Antibody mutations against a Helicobacter HP0268 domain-containing protein

Target sequence: MDIKLAREHINQKPVKIAIKKLEEMLEAKKTDIFYCDKENSHKEITNLIEYFAKKGKHAYCREVRYGLDEGDYMYEIHIM

Starting antibody Fv: VH: EVQLQESGPSLVKPSQTLSLTCSVTGDSELQGRDNWIRKFPGNKLEYMGYINYLGSTNYNPSLESRISITRDTSKNQYYLQLNSVTTEDTATYFCARHEIATKATYWGQGTTLTVSS VL: QAVVTQESALTTSPGETVTLTCRSSTGAVTTSHHANWVQEKPDHLFTGLIGGTSNRAPGVPARFSGSLIGDKAALTITGAQTEDEAIYFCALWYSNLWVFGGGTKLTVL

Here is the predicted structure of the unmutated complex.
């Protein structure tokens, strides 16, 4: 089960990563905040939240903006 | 808050390799670029390159033949290697983390390197 | 290679509004250049003020704002303070690399 991480450059496609691999990266860096691309569907974000819930963790999701354009956003995910 | 600290030698001889470490502490987002920047005498800044959260690197073309940026994610450290230094490499070297989502950039305190015989 | 140009020096007074500019040799500065503004104070104290054209970093005073004005990026200090005396660098993103301007020395008298 994959998730799209927020793109580094506006002209590139987002990076797809397996949620298990993302979890490993978060643990290695000891960080609990990451950003998912706007191209993720609501279902894909829900699957991510449920993945962490099954691990006994709470994933909080909110929309945040890159800059000046109202249509530019991403999903901020905070694992607690 | 994110804090960065450079460490390494203050003096290197011409033709040697410079090796610097940046240690990062504090809460930060996963996705970022870990950068090296240097400031020459005369207050000119030069961007040297980055390594990102996926381990991908990109270097200033003027340095590409001599530079290597690497990381150890488990230690939250990243490294600069600059080969074949000359006196023109005398500068203050900074590490800086740019967060791709929040657009914030956090700077280290800098470490001064002199290249001299 | 692109050249990023800034005023070499500006003088202002406490309480005044001052605007620093950042020009690209390649044409108009856009949001795709992700203009960054960095303050340097003595002993190499660098503080990131603005990223992504207008995003103020956490803890940066509200008197600092970033924008695009005409074909340039701009840093505006609304109500300059004496502690704002510093060198200000802009950096522009060109696809895969940051290019720094030469810095503006701001004097507050």
């Amino acid at each position: 089960m994959d998730i799209k991480l927020a793109r580094e450059h506006i002209n590139q496609k987002p990076v797809k990563i397996a949620i298990k691999k993302l979890e490993e990266m978060l643990e290695a860096k000891k960080t609990d905040i990451f950003y998912c691309d706007k191209e993720n569907s609501h279902k894909e974000i829900t699957n991510l939240i449920e993945y962490f819930a099954k691990k006994g963790k709470h994933a909080y999701c909110r929309e945040v903006r890159y800059g000046l354009d109202e249509g530019d956003y991403m999903y901020e995910i905070h694992i607690m | 808050e994110v804090q960065l600290q450079e460490s390494g030698p203050s003096l290197v001889k011409p033709s040697q390799t410079l090796s610097l470490t940046c240690s990062v502490t504090g809460d930060s987002e996963l996705q970022g670029r870990d950068n090296w920047i240097r400031k020459f005498p005369g207050n000119k800044l030069e961007y040297m390159g980055y390594i990102n959260y996926l381990g991908s690197t990109n270097y200033n073309p003027s340095l590409e033949s001599r530079i290597s940026i690497t990381r150890d994610t488990s230690k939250n450290q990243y490294y600069l290697q600059l080969n074949s230094v000359t006196t023109e490499d005398t500068a203050t070297y900074f590490c800086a983390r740019h967060e791709i989502a929040t657009k914030a950039t956090y700077w280290g305190q800098g470490t001064t390197l002199t290249v001299s015989s | 290679q692109a050249v990023v140009t800034q005023e070499s020096a500006l003088t202002t007074s406490p309480g005044e509004t001052v605007t620093l500019t950042c020009r690209s040799s390649t044409g108009a500065v856009t949001t795709s250049h992700h203009a960054n503004w960095v303050q340097e104070k003595p002993d190499h104290l660098f503080t990131g003020l603005i990223g992504g054209t207008s995003n103020r970093a956490p803890g940066v005073p509200a008197r600092f704002s970033g924008s695009l004005i005409g074909d340039k990026a701009a840093l505006t200090i609304t109500g300059a303070q004496t502690e704002d005396e510093a060198i200000y660098f802009c950096a522009l993103w060109y696809s895969n690399l940051w290019v720094f301007g030469g810095g503006t020395k701001l004097t507050v008298l």

The site on this HP0268 domain-containing protein combines loop residues between Leu5 and Val15, a helix bearing Met25, Leu26 and Lys29, a strand bearing Phe34 and Tyr35, and a loop around Tyr66. HC and LC mark the antibody's heavy and light chains, numbered sequentially rather than by an antibody scheme. Every structure and binding verdict here comes from computation, not measurement. Each variant is built on the current lead, initially the starting Fv, and compared with it.

1. Problem: Is predicted binding tighter or looser after HC Leu30Val and HC Asn52Arg? Solution: Much looser. HC Leu30 nestles against target Met25, Leu26, Thr31 and Phe34, while HC Asn52 has no stable contact. The variant cannot be placed reliably, so its contacts are unknown. Valine may be too short for this largely hydrophobic patch, or arginine may be hard to accommodate.

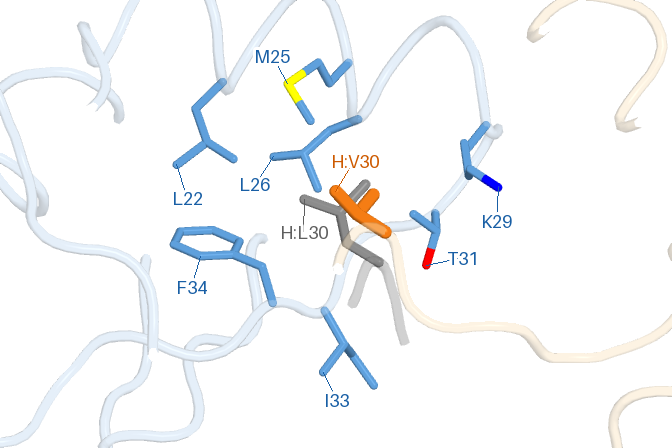
HC Leu30Val near target Met25, Leu26 and Phe34, with the old side chain gray, the new one orange and target residues blue. Only one of the repeated predictions is pictured each time, with dashes for its possible hydrogen bonds; the description keeps to bonds found in a majority of the models.

2. Problem: With HC Arg33Ser and HC Asn52Trp, is the variant expected to bind less or more avidly than the current lead? Solution: Less avidly. HC Arg33 forms a salt bridge with target Glu8 and a hydrogen bond to target His9; serine offers only a hydrogen bond to that glutamate. HC Trp52 bonds to target Glu8 and rests against target Val15, but these additions apparently do not offset the pair's costs.

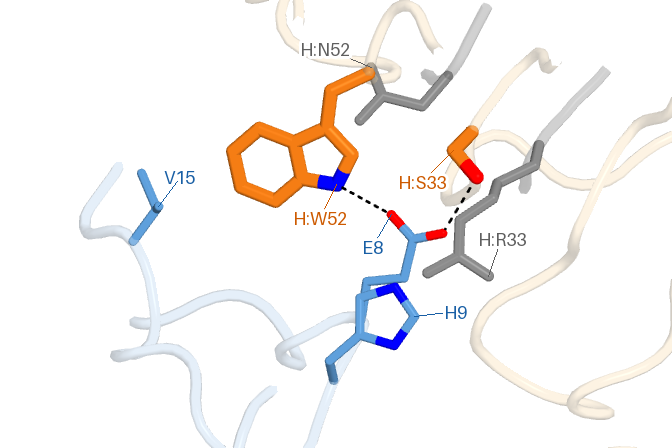
HC Arg33Ser and HC Asn52Trp with target Glu8, His9 and Val15.

3. Problem: Do HC Arg33Lys and LC His34Ser weaken or strengthen the modelled grip? Solution: They strengthen it, and both enter the current lead. Lysine preserves the positive charge, the salt bridge to target Glu8 and the hydrogen bond to target His9. Neither residue at LC position 34 touches the target consistently, so the contacts leave the gain unexplained.

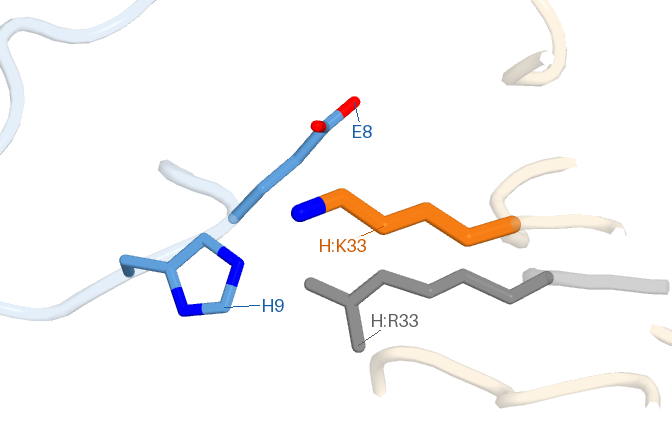
HC Arg33Lys with target Glu8 and His9.

4. Problem: Is the effect of HC Ser28Phe and HC Tyr53Arg on predicted affinity positive, negative or null? Solution: Strongly negative. HC Tyr53, in CDR-H2, lies against target Leu5 and Met25, whereas arginine only grazes the methionine. HC Ser28's hydrogen bond to target Lys29 gives way to a faint contact with target Thr31. Replacing a ring with a charge beside hydrophobic residues is a plausible cost, though either mutation could contribute.

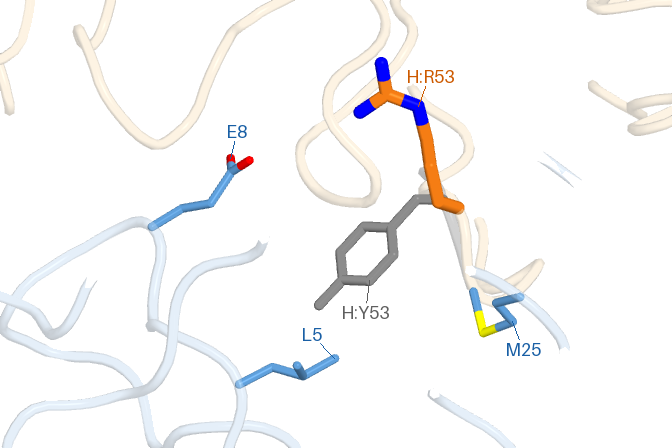
HC Tyr53Arg with target Leu5, Glu8 and Met25.

5. Problem: Is computed binding tighter or looser after HC Gln31Glu and HC Lys33Ile? Solution: Looser. Like glutamine, HC Glu31 lies against target Tyr35 and bonds to its backbone, and it also reaches target Phe34. HC Ile33 loses the salt bridge to target Glu8 and the bond to target His9. Together the mutations make CDR-H1 more negative, which may be unfavorable near the target's glutamate.

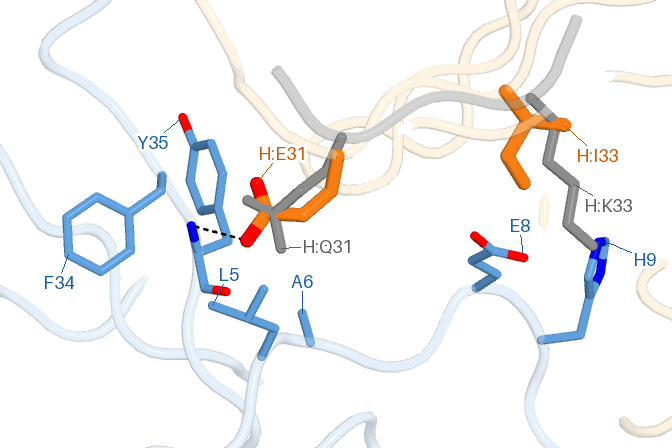
HC Gln31Glu and HC Lys33Ile with target Glu8, His9, Phe34 and Tyr35.

6. Problem: Is the variant carrying HC Gln31Val and HC Lys33Arg predicted to bind less or more avidly? Solution: Far less avidly. In the current lead, these positions hold target Tyr35, Glu8 and His9, but the variant yields no trustworthy arrangement to compare. Because arginine makes the same contacts as lysine in the starting Fv, suspicion falls more on valine, whose side chain cannot hydrogen-bond to the target's strand.

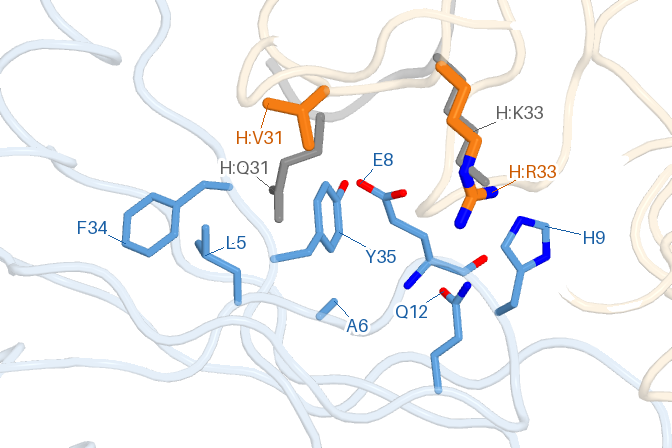
HC Gln31Val and HC Lys33Arg, laid onto the earlier design's pose, with target Glu8, His9 and Tyr35.

7. Problem: Do HC Gln31Tyr and HC Lys103Trp weaken or strengthen the predicted grip? Solution: They weaken it greatly. HC Tyr31 meets target Ala6, giving up glutamine's packing and backbone bond at target Tyr35. In CDR-H3, HC Trp103 leans on target Tyr66 as lysine does. The lost link to the strand looks the likelier cause, although it is not tested alone.

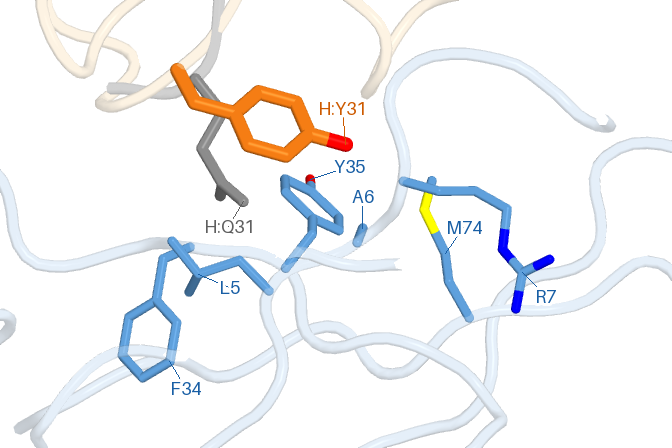
HC Gln31Tyr with target Ala6, Phe34 and Tyr35.

8. Problem: Is the effect of HC Gly32Tyr and LC Ser95Asn on computed affinity positive, negative or null? Solution: Positive, and both are carried forward. HC Tyr32 brushes target Lys29, where glycine has no lasting contact, and LC Asn95 loses serine's slight touch on target Gln12. Elsewhere, HC Leu30 gains contact with target Thr31 and HC Leu54 with target Leu5, while HC Ile100 leaves target Ala6. The mutated residues' own contacts explain little; the benefit may come from how the loops settle.

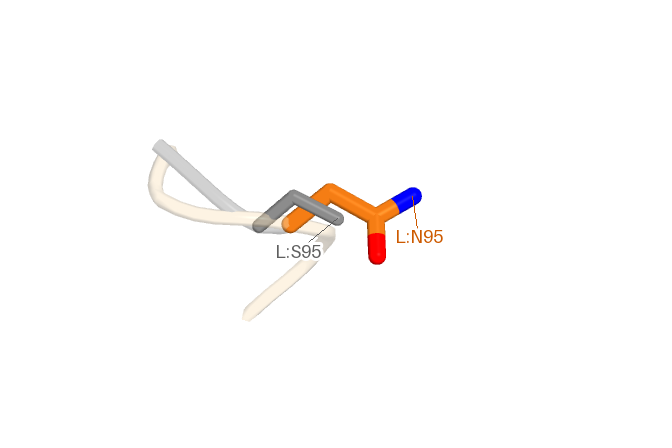
LC Ser95Asn, with no target residue near enough to be drawn.

9. Problem: Is modelled binding tighter or looser after LC Ser32Glu and LC Ser34Arg? Solution: Much looser. The backbone of LC Ser32 bonds to target His9, whereas glutamate merely skims target Asn11. LC Arg34 trades serine's faint contact with target His9 for a bond to the backbone of target Glu8. Heavy-chain contacts also shift, with HC Asn52 and HC Leu54 losing packing, so these larger, charged residues in CDR-L1 may disturb the wider fit.

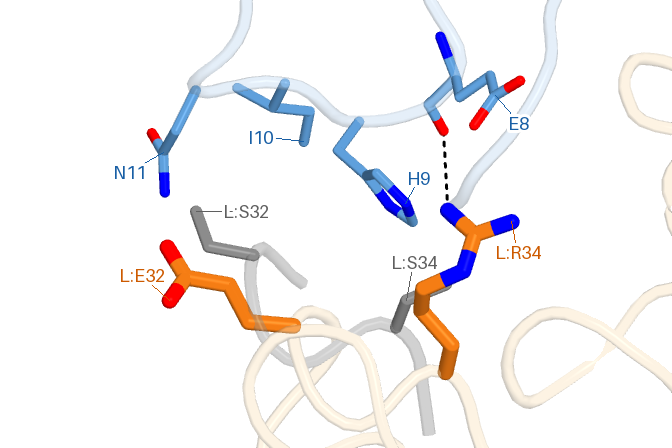
LC Ser32Glu and LC Ser34Arg with target Glu8, His9, Ile10 and Asn11.

10. Problem: With HC Leu30Phe and HC Tyr53Trp, is the antibody expected to bind less or more avidly? Solution: Less avidly. HC Phe30 keeps leucine's partners and adds target Leu22, and HC Trp53 still covers target Leu5 and Met25. HC Tyr32 gains a bond to target Lys29 as HC Ser28 loses its own, while HC Asn52 and HC Leu54 lose packing against target Glu8 and Leu5, respectively. The extra bulk may displace neighbors.

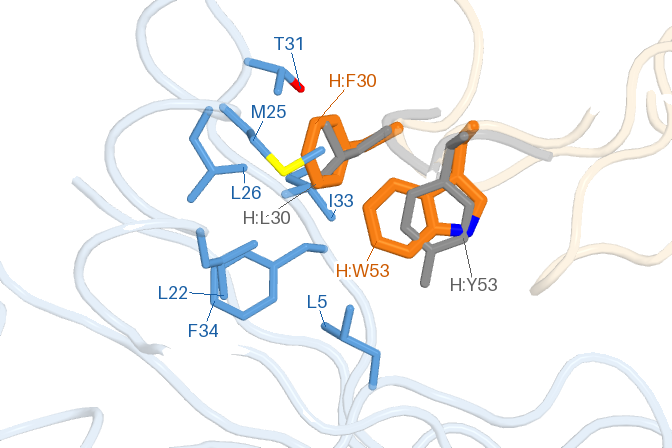
HC Leu30Phe and HC Tyr53Trp with target Leu5, Leu22, Met25 and Leu26.

11. Problem: Do HC Gln31Leu and LC Ser32Phe weaken or strengthen the computed grip? Solution: They weaken it. HC Leu31 leaves target Tyr35 for target Leu5 and Ala6. LC Phe32 settles against target Ile10 and Asn11 but lacks the backbone bond to target His9. Both positions exchange hydrogen bonding for packing, apparently a poor trade here.

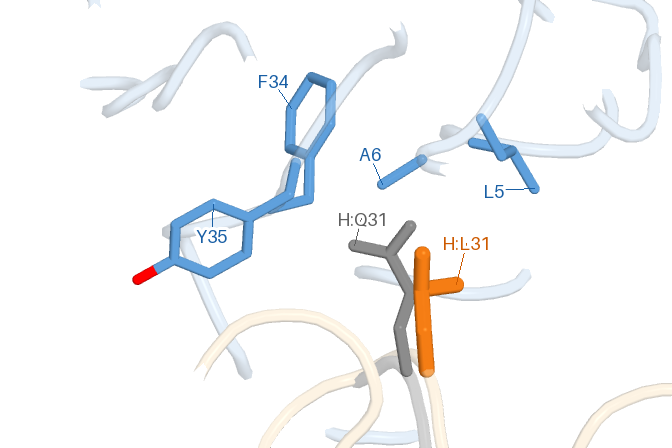
HC Gln31Leu with target Leu5, Ala6, Phe34 and Tyr35.

12. Problem: Is the effect of HC Glu99Leu and LC Ser34Glu on predicted affinity positive, negative or null? Solution: Positive, and both join the current lead. Where serine hardly reaches target His9, LC Glu34 hydrogen-bonds to it and to the backbone of target Ile10, fitting closely against both. A longer hydrogen-bond acceptor seems to suit this loop. HC position 99 has no persistent contact before or after, though removing its charge could help indirectly.

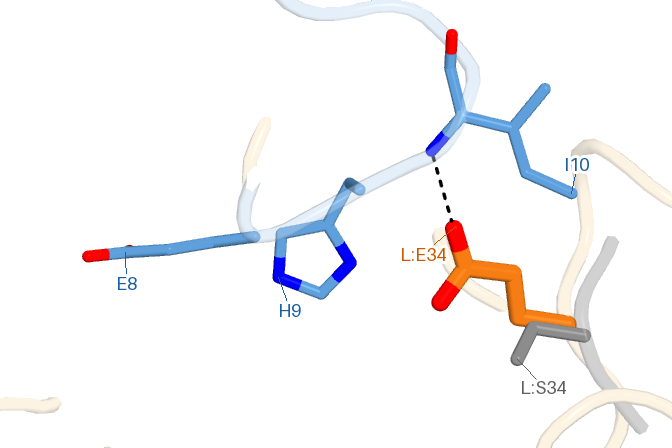
LC Ser34Glu with target Glu8, His9 and Ile10.

13. Problem: Is predicted binding tighter or looser after HC Lys103Arg and LC Glu34His? Solution: Looser. HC Arg103 retains the contact with target Tyr66. LC His34 keeps glutamate's packing and its bond to the backbone of target Ile10, but not the bond to target His9. That loss suggests that the glutamate-histidine pairing matters, without excluding a cost from arginine.

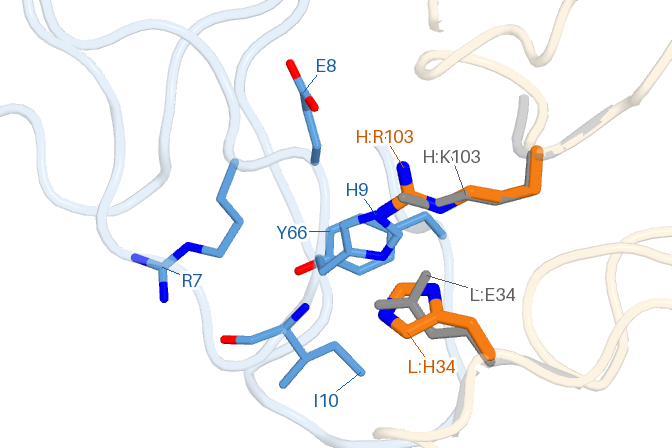
LC Glu34His and HC Lys103Arg with target His9, Ile10 and Tyr66.

14. Problem: Is the variant with HC Ser28Lys and HC Lys33Thr expected to bind less or more avidly? Solution: About equally avidly, so the current lead stays. HC position 28 still bonds to target Thr31 through its backbone. HC Thr33 scarcely reaches target Glu8 and loses target His9, while LC Trp93 gains a bond to target Asn11. The salt bridge thus seems dispensable here, perhaps because that new bond or the added lysine compensates.

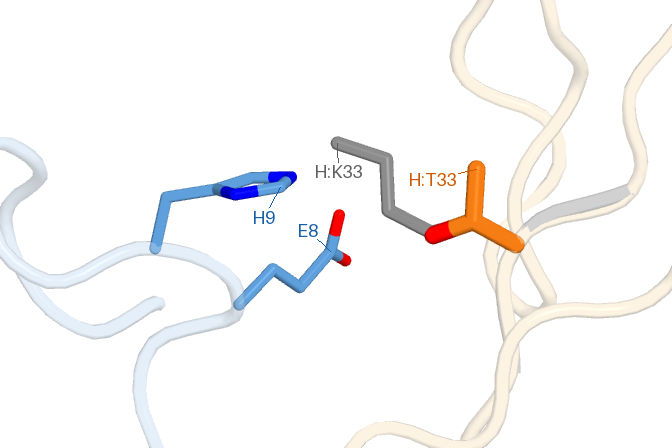
HC Lys33Thr with target Glu8 and His9.

15. Problem: Do HC Ser28Gly and HC Tyr53Phe weaken or strengthen the modelled grip? Solution: Neither; it is essentially unchanged, and the mutations are not kept. HC Gly28 maintains the backbone bond to target Thr31, and HC Phe53 sits against target Leu5 and Met25 as tyrosine does. Neither original hydroxyl appears necessary.

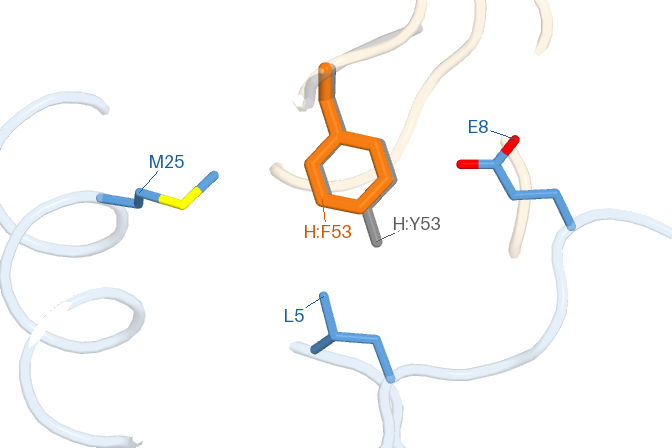
HC Tyr53Phe with target Leu5, Glu8 and Met25.

The best design overall is variant 12, predicted to bind far more tightly than the starting Fv. It carries HC Gly32Tyr, HC Arg33Lys, HC Glu99Leu, LC His34Glu (by way of serine) and LC Ser95Asn.

Final sequence: VH: EVQLQESGPSLVKPSQTLSLTCSVTGDSELQYKDNWIRKFPGNKLEYMGYINYLGSTNYNPSLESRISITRDTSKNQYYLQLNSVTTEDTATYFCARHLIATKATYWGQGTTLTVSS VL: QAVVTQESALTTSPGETVTLTCRSSTGAVTTSHEANWVQEKPDHLFTGLIGGTSNRAPGVPARFSGSLIGDKAALTITGAQTEDEAIYFCALWYNNLWVFGGGTKLTVL

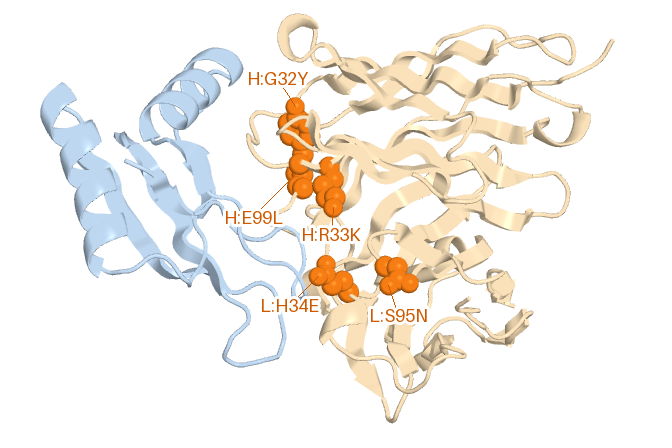
The whole final complex, with the target pale blue, the antibody pale orange and side chains that differ from the start as orange spheres.

What does this target want? Because the mutations come in pairs, each single-position preference is an inference. The predictions favor moderately sized hydrophobic groups against target Leu5, Met25 and Leu26: leucine at HC 30 and tyrosine or phenylalanine at HC 53, supported by HC Leu54. They also favor well-placed hydrogen bonds, with glutamine at HC 31 for the backbone of target Tyr35, glutamate at LC 34 for target His9 and Ile10, and serine retained at LC 32.

Lysine at HC 33 complements target Glu8, although threonine is tolerated alongside HC Lys28. HC 28 works through its backbone and accepts serine, glycine or lysine, while lysine remains the best-supported choice at HC 103 against target Tyr66. The predictions disfavor variants that replace HC Gln31, shrink or enlarge HC Leu30, put arginine or tryptophan at HC 52 or 53, or enlarge LC Ser32. Extra packing alone is no assurance of tighter predicted binding.